User: Which surface does this antibody Fv cover on its target, the archaeal small ribosomal subunit protein uS10?

Target: MEKARIILIGREVKQVENVCKQIVSVTGKTGAKYSGPIPLPTKQMKIVTRKSPDGEGTETWERWEMRIHKRIVDIDADERSLRQIMRIQVPDGVHIEIELTK

Starting design: VH: QVQLQQSGPRLVRPSQTLSLTCAISGDSISSSRVYLSWIRQSPSRGLEWLGRTANSPFVRNDYAVSVKSRITVNPDTSRNQFTLQLNSVTPEDTALYYCARAKDLGRNGFSVYFDYWGQGTLVTVSS VL: QSALTQPASVSGSPGQSITISCTGTSSDVGLLLGINWYQQHPDKAPKVLLYEDSKRASGVSSRFSGSKSGNTASLTISGLQAEDQADYHCSSTTITKETVFGGGTKLTVL

Structure prediction before any mutation:
Amino acid sequence: MEKARIILIGREVKQVENVCKQIVSVTGKTGAKYSGPIPLPTKQMKIVTRKSPDGEGTETWERWEMRIHKRIVDIDADERSLRQIMRIQVPDGVHIEIELTK
Amino acid sequence: QVQLQQSGPRLVRPSQTLSLTCAISGDSISSSRVYLSWIRQSPSRGLEWLGRTANSPFVRNDYAVSVKSRITVNPDTSRNQFTLQLNSVTPEDTALYYCARAKDLGRNGFSVYFDYWGQGTLVTVSS
Amino acid sequence: QSALTQPASVSGSPGQSITISCTGTSSDVGLLLGINWYQQHPDKAPKVLLYEDSKRASGVSSRFSGSKSGNTASLTISGLQAEDQADYHCSSTTITKETVFGGGTKLTVL
Repeated sequence: MEKARIILIGREVKQVENVCKQIVSVTGKTGAKYSGPIPLPTKQMKIVTRKSPDGEGTETWERWEMRIHKRIVDIDADERSLRQIMRIQVPDGVHIEIELTK
Repeated sequence: QVQLQQSGPRLVRPSQTLSLTCAISGDSISSSRVYLSWIRQSPSRGLEWLGRTANSPFVRNDYAVSVKSRITVNPDTSRNQFTLQLNSVTPEDTALYYCARAKDLGRNGFSVYFDYWGQGTLVTVSS
Repeated sequence: QSALTQPASVSGSPGQSITISCTGTSSDVGLLLGINWYQQHPDKAPKVLLYEDSKRASGVSSRFSGSKSGNTASLTISGLQAEDQADYHCSSTTITKETVFGGGTKLTVL
């Protein structure tokens, strides 16, 4: 039986977890086995911008932090489950990748 | 109205780098959901998708396995354009090259079709 | 080779209906969400006709219709016209987000 690793990436942990819940719900409807969601280490990104866009005479800088949250859900790779997962509508800032494994 | 205008050389020698540019009007490549692809066409291979870029800090470019070791796609948000670089070309890379915008139906990249295409650039690789 | 197989050519007379097939060659085609169809006239970029198996793109005549059963998608052109003479490509996106194209079908209007 093929296995599929569903990798979720996003800026907002609640949005990522909500999509994880939708994936698990699909497995409940199709009867596919699953494991996870497994949180992966959060990546921090720092973005430095000028506070004044016109740039006149100011030395003020703003520091923005962006956290990249990752989750993994592993499932049995049946066609019905994968088709439903690929059709999930996700909010901006959430990204899904799928890897097939044996 | 979205338009894609291509530019670049039409003749490249073997082992050199093929470099093409696609300029976009009527849309912004700085949008996090803009998916731009390079596609080439030859008599022997038909249409062949090469890769895509999205201008997003946490989404990586996707490349076709067949060219993954040789290809780079770079956005240039200041000029609202993006480039294709294909290294170490051979005569088998001779093709008509297109850039195209993908419309992403599910926002996941699993269901896309190309709604706008550049005019095409015929690139010949030969000595 | 291509994961999607199309006949190299088909032909029909004006007013007739023709069908162009697009068949997956492995189980990963059975995982595809939907088949897109493009029309390409000589020296022109492809133009999308259908997406998600059967949905027509804006401005596309209802003479173009599509279906999918199992691993085979079909493009049907009814009321064949001379301007329908072109190459037709099927396409889909794999589970790893690669776009794949069929080999293309040259339609000749007799």

Expert: It covers a helix bearing L82, R83, M86 and R87, the following loop through V90 and D92, and a strand running from H95 to L100. Every structure and outcome here is computed, with no binding measurements behind it. Numbering is sequential along each chain. Binder residues are marked heavy or light, and unmarked residues belong to the target.

User: What does L to A at position 33 of the light chain do?

Expert: This CDR-L1 leucine rests against R83, M86 and R87. The mutant outperforms the start in silico and becomes the baseline. Alanine only grazes M86, but light L32 now reaches L82 and light D53 forms a salt bridge with R87, while heavy R33 loses its bridge to D92. The smaller side chain probably lets its neighbours settle against the helix.

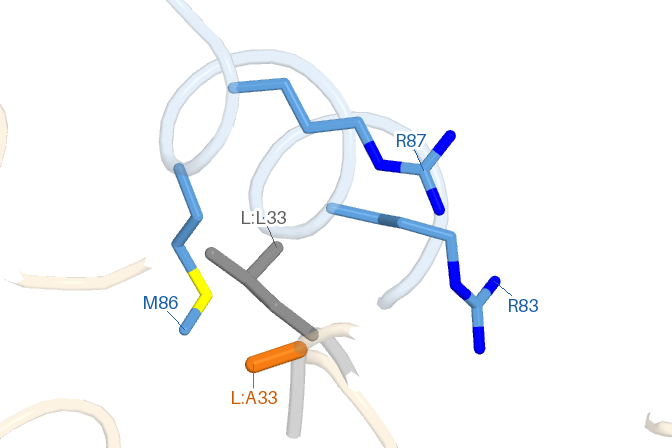
Light L to A at position 33, with the old side chain gray, the new one orange, and target R83, M86 and R87 blue. These views use one predicted model apiece and draw its polar contacts as dashes; the text goes by what most predictions agree on, which may be fewer bonds.

User: What about heavy G to H at position 106, heavy F to P at position 110 and light T to H at position 94?

Expert: In CDR-H3, heavy G106 shares a backbone hydrogen bond with V90, and heavy F110 lies against M86 and I98. Light T94, in CDR-L3, brushes M86. The combination is predicted to be very harmful and is dropped. The binder shifts: heavy H106 bonds to Q89 instead, proline keeps only M86, and light H94 skims L100. Losing the backbone bond and aromatic packing may both matter, but neither is isolated.

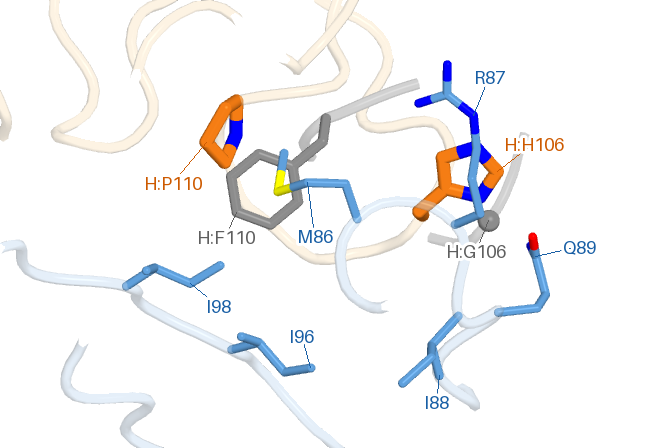
Heavy G to H at position 106 and F to P at position 110, with M86, Q89 and I98.

User: And light I to F at position 95?

Expert: This CDR-L3 isoleucine sits on the hydrophobic patch of M86, I98 and L100. The mutant underperforms in silico, so isoleucine stays. The ring keeps those partners and adds L82, so the contacts do not explain the decline.

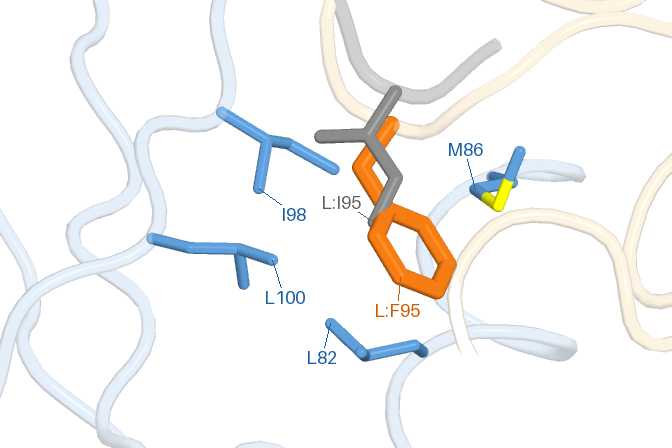
Light I to F at position 95, with L82, M86, I98 and L100.

User: How does light D to W at position 28 fare?

Expert: The CDR-L1 aspartate hardly reaches L100. The edit is predicted to be harmful and is left out. Tryptophan hydrogen-bonds to E2 and lies against D78, E79 and L82, but heavy R107 loses its salt bridge to D92 and heavy N108 its bond to the M86 backbone. The new contacts seem to come at CDR-H3's expense.

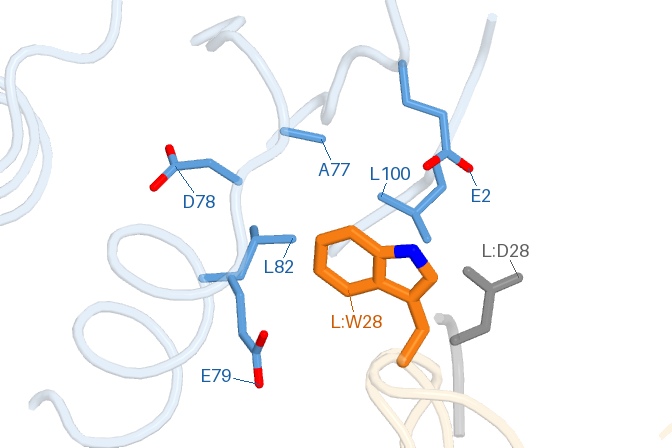
Light D to W at position 28, with E2, D78, E79 and L82.

User: What about light I to Y at position 95?

Expert: Isoleucine again starts against M86, I98 and L100. This edit is predicted to be harmless but no gain, so the baseline stands. Tyrosine keeps I98 and L100, while light L32 loses packing along the helix. Since tyrosine is tolerated, bulk alone cannot explain phenylalanine's result.

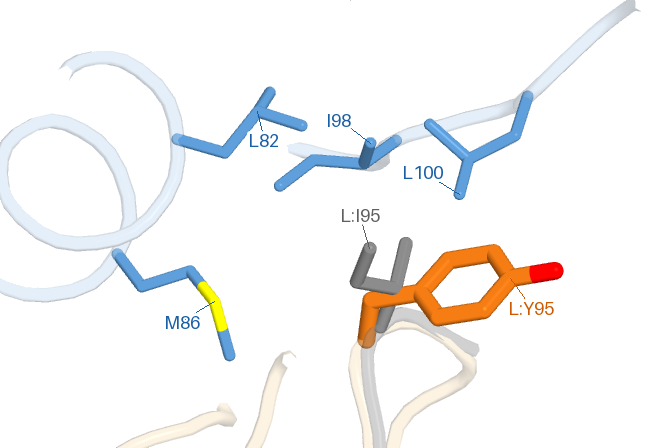
Light I to Y at position 95, with L82, M86, I98 and L100.

User: Suppose the heavy chain takes V to S at position 59, G to D at position 106 and S to K at position 111?

Expert: Heavy V59, in CDR-H2, contacts H95, heavy G106 bonds to V90, and heavy S111 grazes M86. The mutant underperforms badly in silico and is set aside. Serine still meets H95, but neither new charged residue finds a steady partner. The binder shifts, and heavy N108 loses its bonds to the M86 and I88 backbone. Dislodging CDR-H3 is a plausible cause, though no single edit can be blamed.

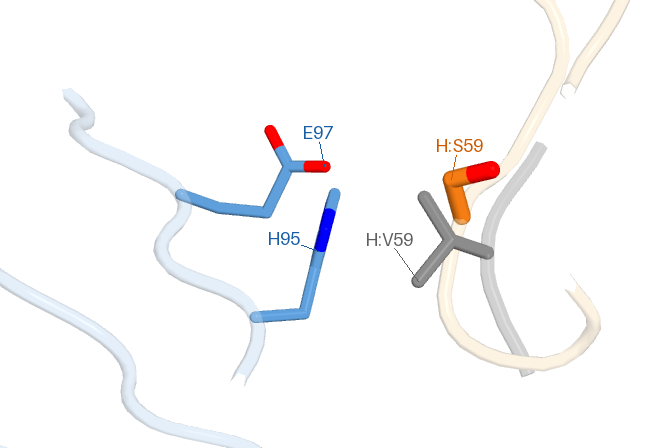
Heavy V to S at position 59, with H95 and E97.

User: And heavy G to R at position 106?

Expert: Glycine offers its backbone bond to V90. The edit is predicted to be helpful and joins the baseline. Arginine preserves that bond, lies along R87 and Q89, and hydrogen-bonds to the R87 backbone. These additions apparently outweigh the nearby positive charge of R87.

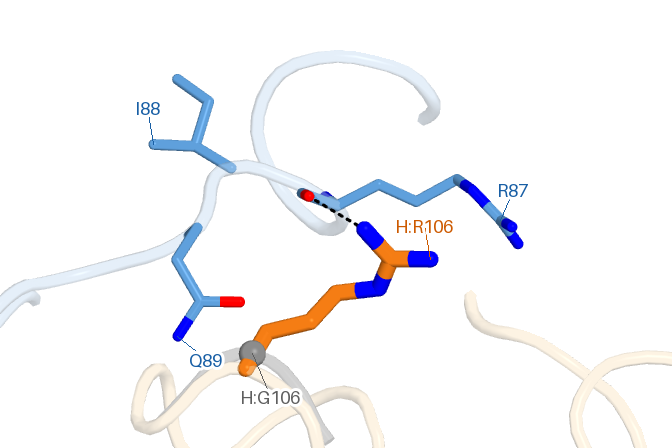
Heavy G to R at position 106, with R87, I88 and Q89.

User: What does light T to Q at position 93 do?

Expert: This CDR-L3 threonine only brushes M86. The mutant matches the baseline in silico and is not adopted. Glutamine is just as marginal there, which probably explains the tie.

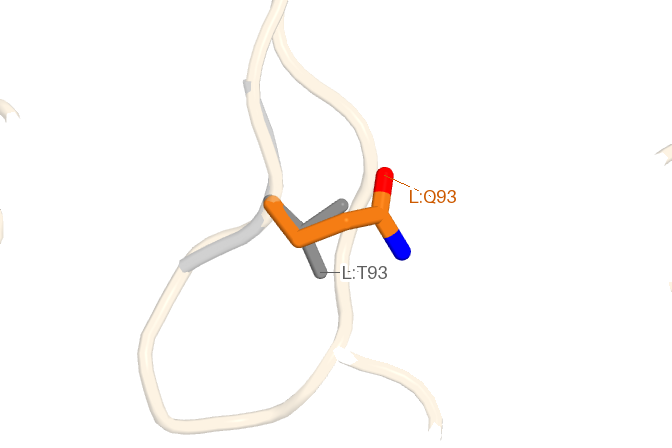
Light T to Q at position 93, with no target residue close enough to draw.

User: How about heavy N to Y at position 108?

Expert: This CDR-H3 asparagine hydrogen-bonds to the backbone of M86 and I88 and rests on V90. Replacing it is predicted to be very harmful, so it stays. No reliable binding arrangement emerges for the mutant. Tyrosine probably cannot reproduce the bonds of the compact amide.

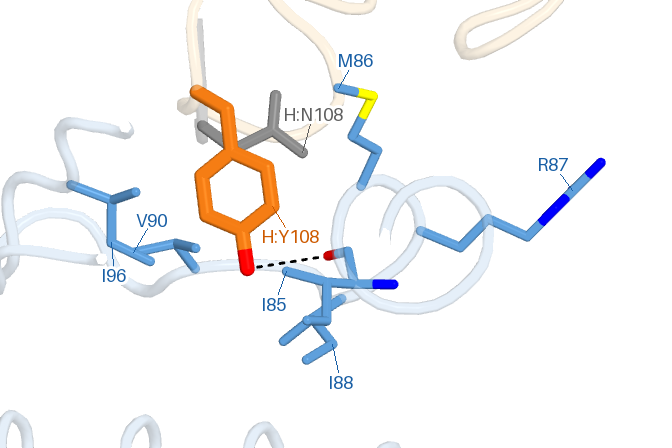
Heavy N to Y at position 108, with M86, I88 and V90.

User: And heavy N to F at position 108?

Expert: The asparagine's partners are again M86, I88 and V90. This mutant also underperforms severely in silico and is discarded. Its placement is too uncertain for contacts to be read, but phenylalanine has no polar group to replace the amide, which suggests the same problem.

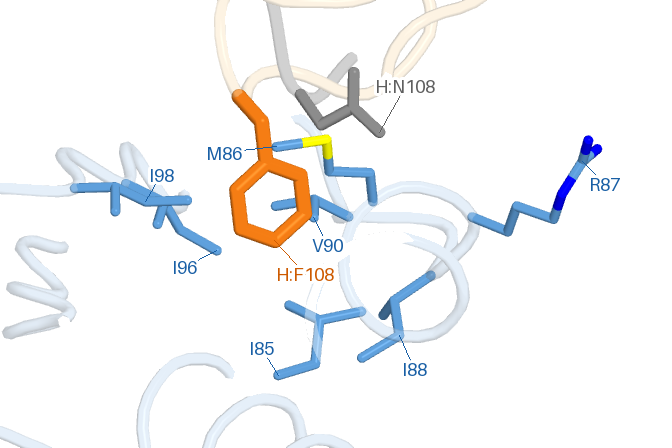
Heavy N to F at position 108, with M86, I88, V90 and I98.

User: What about heavy R to Y at position 33, heavy N to L at position 108 and light T to V at position 94?

Expert: Heavy R33, in CDR-H1, now has no lasting contact, heavy N108 holds the target backbone, and light T94 skims M86. Together the edits are predicted to be very harmful, and none is kept. The complex cannot be modelled with confidence. Leucine is close to asparagine in size, hinting that hydrogen bonding matters, although the accompanying edits cloud that inference.

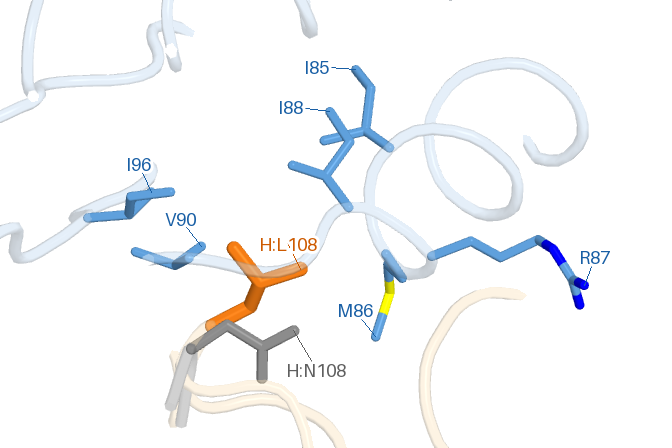
Heavy N to L at position 108, with M86, I88 and V90.

User: Suppose the heavy chain takes R to D at position 33, R to G at position 107 and S to I at position 111?

Expert: Heavy R33 lacks a steady partner, heavy R107 forms a salt bridge with D92, and heavy S111 grazes M86. The mutant outperforms the baseline in silico, and all three edits carry forward. Aspartate makes no stable contact and glycine only brushes Q89 and V90, but isoleucine presses against M86 and R87. The backbones of heavy R106 and light L32 gain bonds to Q89 and R87, respectively. Closer packing may repay the lost salt bridge, though the credit cannot be divided.

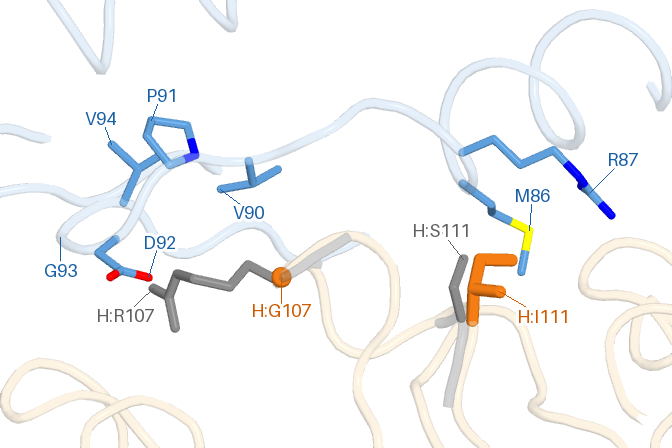
Heavy R to G at position 107 and S to I at position 111, with M86, R87, V90 and D92.

User: What does light A to L at position 33 do in this setting?

Expert: Alanine lightly touches M86 and R87. Restoring leucine is predicted to be very harmful, so alanine remains. Leucine contacts M86, but heavy I111 leaves R87 and heavy R106 loses its bond to Q89. Contacts appear elsewhere, including a salt bridge from heavy R60 to E97. The larger residue may tilt the binder away from the end of the helix.

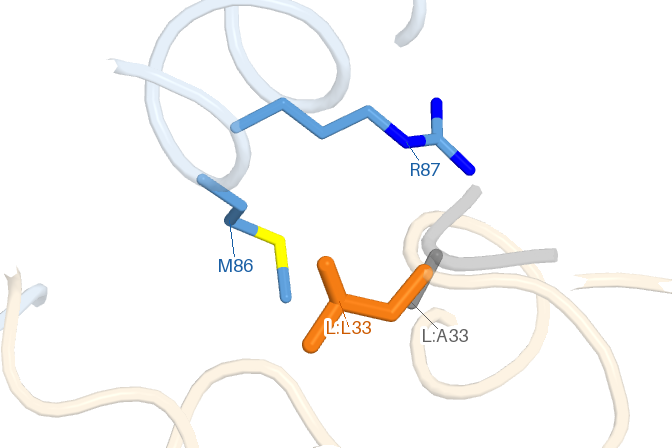
Light A to L at position 33, with M86 and R87.

User: And heavy S to D at position 32, with light A to V at position 33 and light G to V at position 34?

Expert: All three make only glancing contact: heavy S32 with D92, light A33 with M86 and R87, and light G34 with R87. The set is predicted to be harmless, without displacing the baseline. Light V33 lies against R83, M86 and R87 and bonds to R87 through its backbone, while light V34 stays marginal and heavy D32 has no steady partner. Heavy R106 and heavy I111 lose their packing against R87, so gains and losses may cancel.

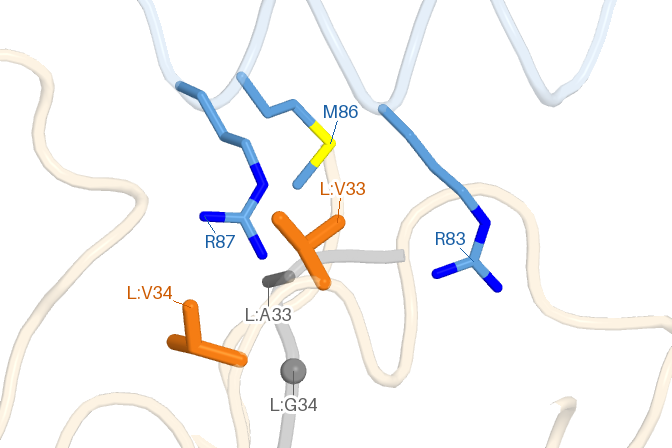
Light A to V at position 33 and G to V at position 34, with R83, M86 and R87.

User: What about heavy S to Q at position 56?

Expert: This CDR-H2 serine has no lasting target contact. The mutant is about level in silico, leaving the baseline unchanged. Glutamine just reaches D92 and G93, probably too lightly to matter.

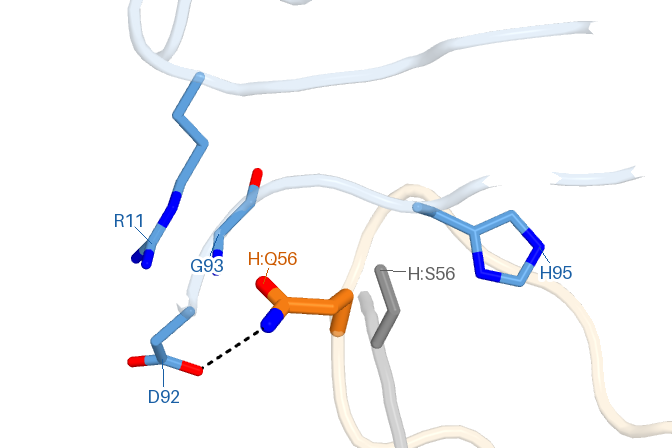
Heavy S to Q at position 56, with R11, D92, G93 and H95.

User: Which design comes out best overall?

Expert: The one carrying light A33 with heavy D33, heavy R106, heavy G107 and heavy I111. It far outperforms the start in silico, and its interface is confidently predicted.

Final design: VH: QVQLQQSGPRLVRPSQTLSLTCAISGDSISSSDVYLSWIRQSPSRGLEWLGRTANSPFVRNDYAVSVKSRITVNPDTSRNQFTLQLNSVTPEDTALYYCARAKDLRGNGFIVYFDYWGQGTLVTVSS VL: QSALTQPASVSGSPGQSITISCTGTSSDVGLLAGINWYQQHPDKAPKVLLYEDSKRASGVSSRFSGSKSGNTASLTISGLQAEDQADYHCSSTTITKETVFGGGTKLTVL

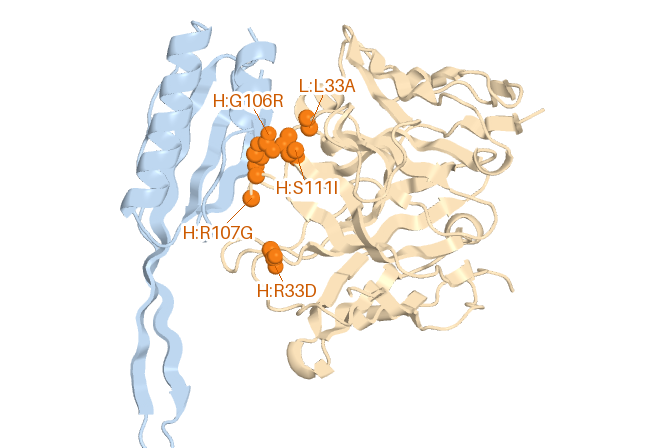
The final complex, with the target pale blue, the binder pale orange and side chains that differ from the start as orange spheres.

User: So what does this target want from a binder?

Expert: The predictions favor hydrogen bonds to the target backbone from M86 to V90, supplied by asparagine at heavy 108 and arginine at heavy 106. Around these they favor hydrophobic cover: heavy F110 on M86 and I98, heavy I111 on M86 and R87, light L32 along the helix, and light I95 on L82, I98 and L100. Heavy F58 against R11, M66 and I68, heavy V59 against H95, and light K97 bonded to the I96 backbone complete the modelled interface, though none is tested alone.

At light 33 they favor a small alanine, with valine tolerated in one combination. They disfavor leucine there, aromatic rings at heavy 108, phenylalanine at light 95 and tryptophan at light 28. Extra contacts tend not to help when they come at the cost of CDR-H3's hydrogen bonds to the target.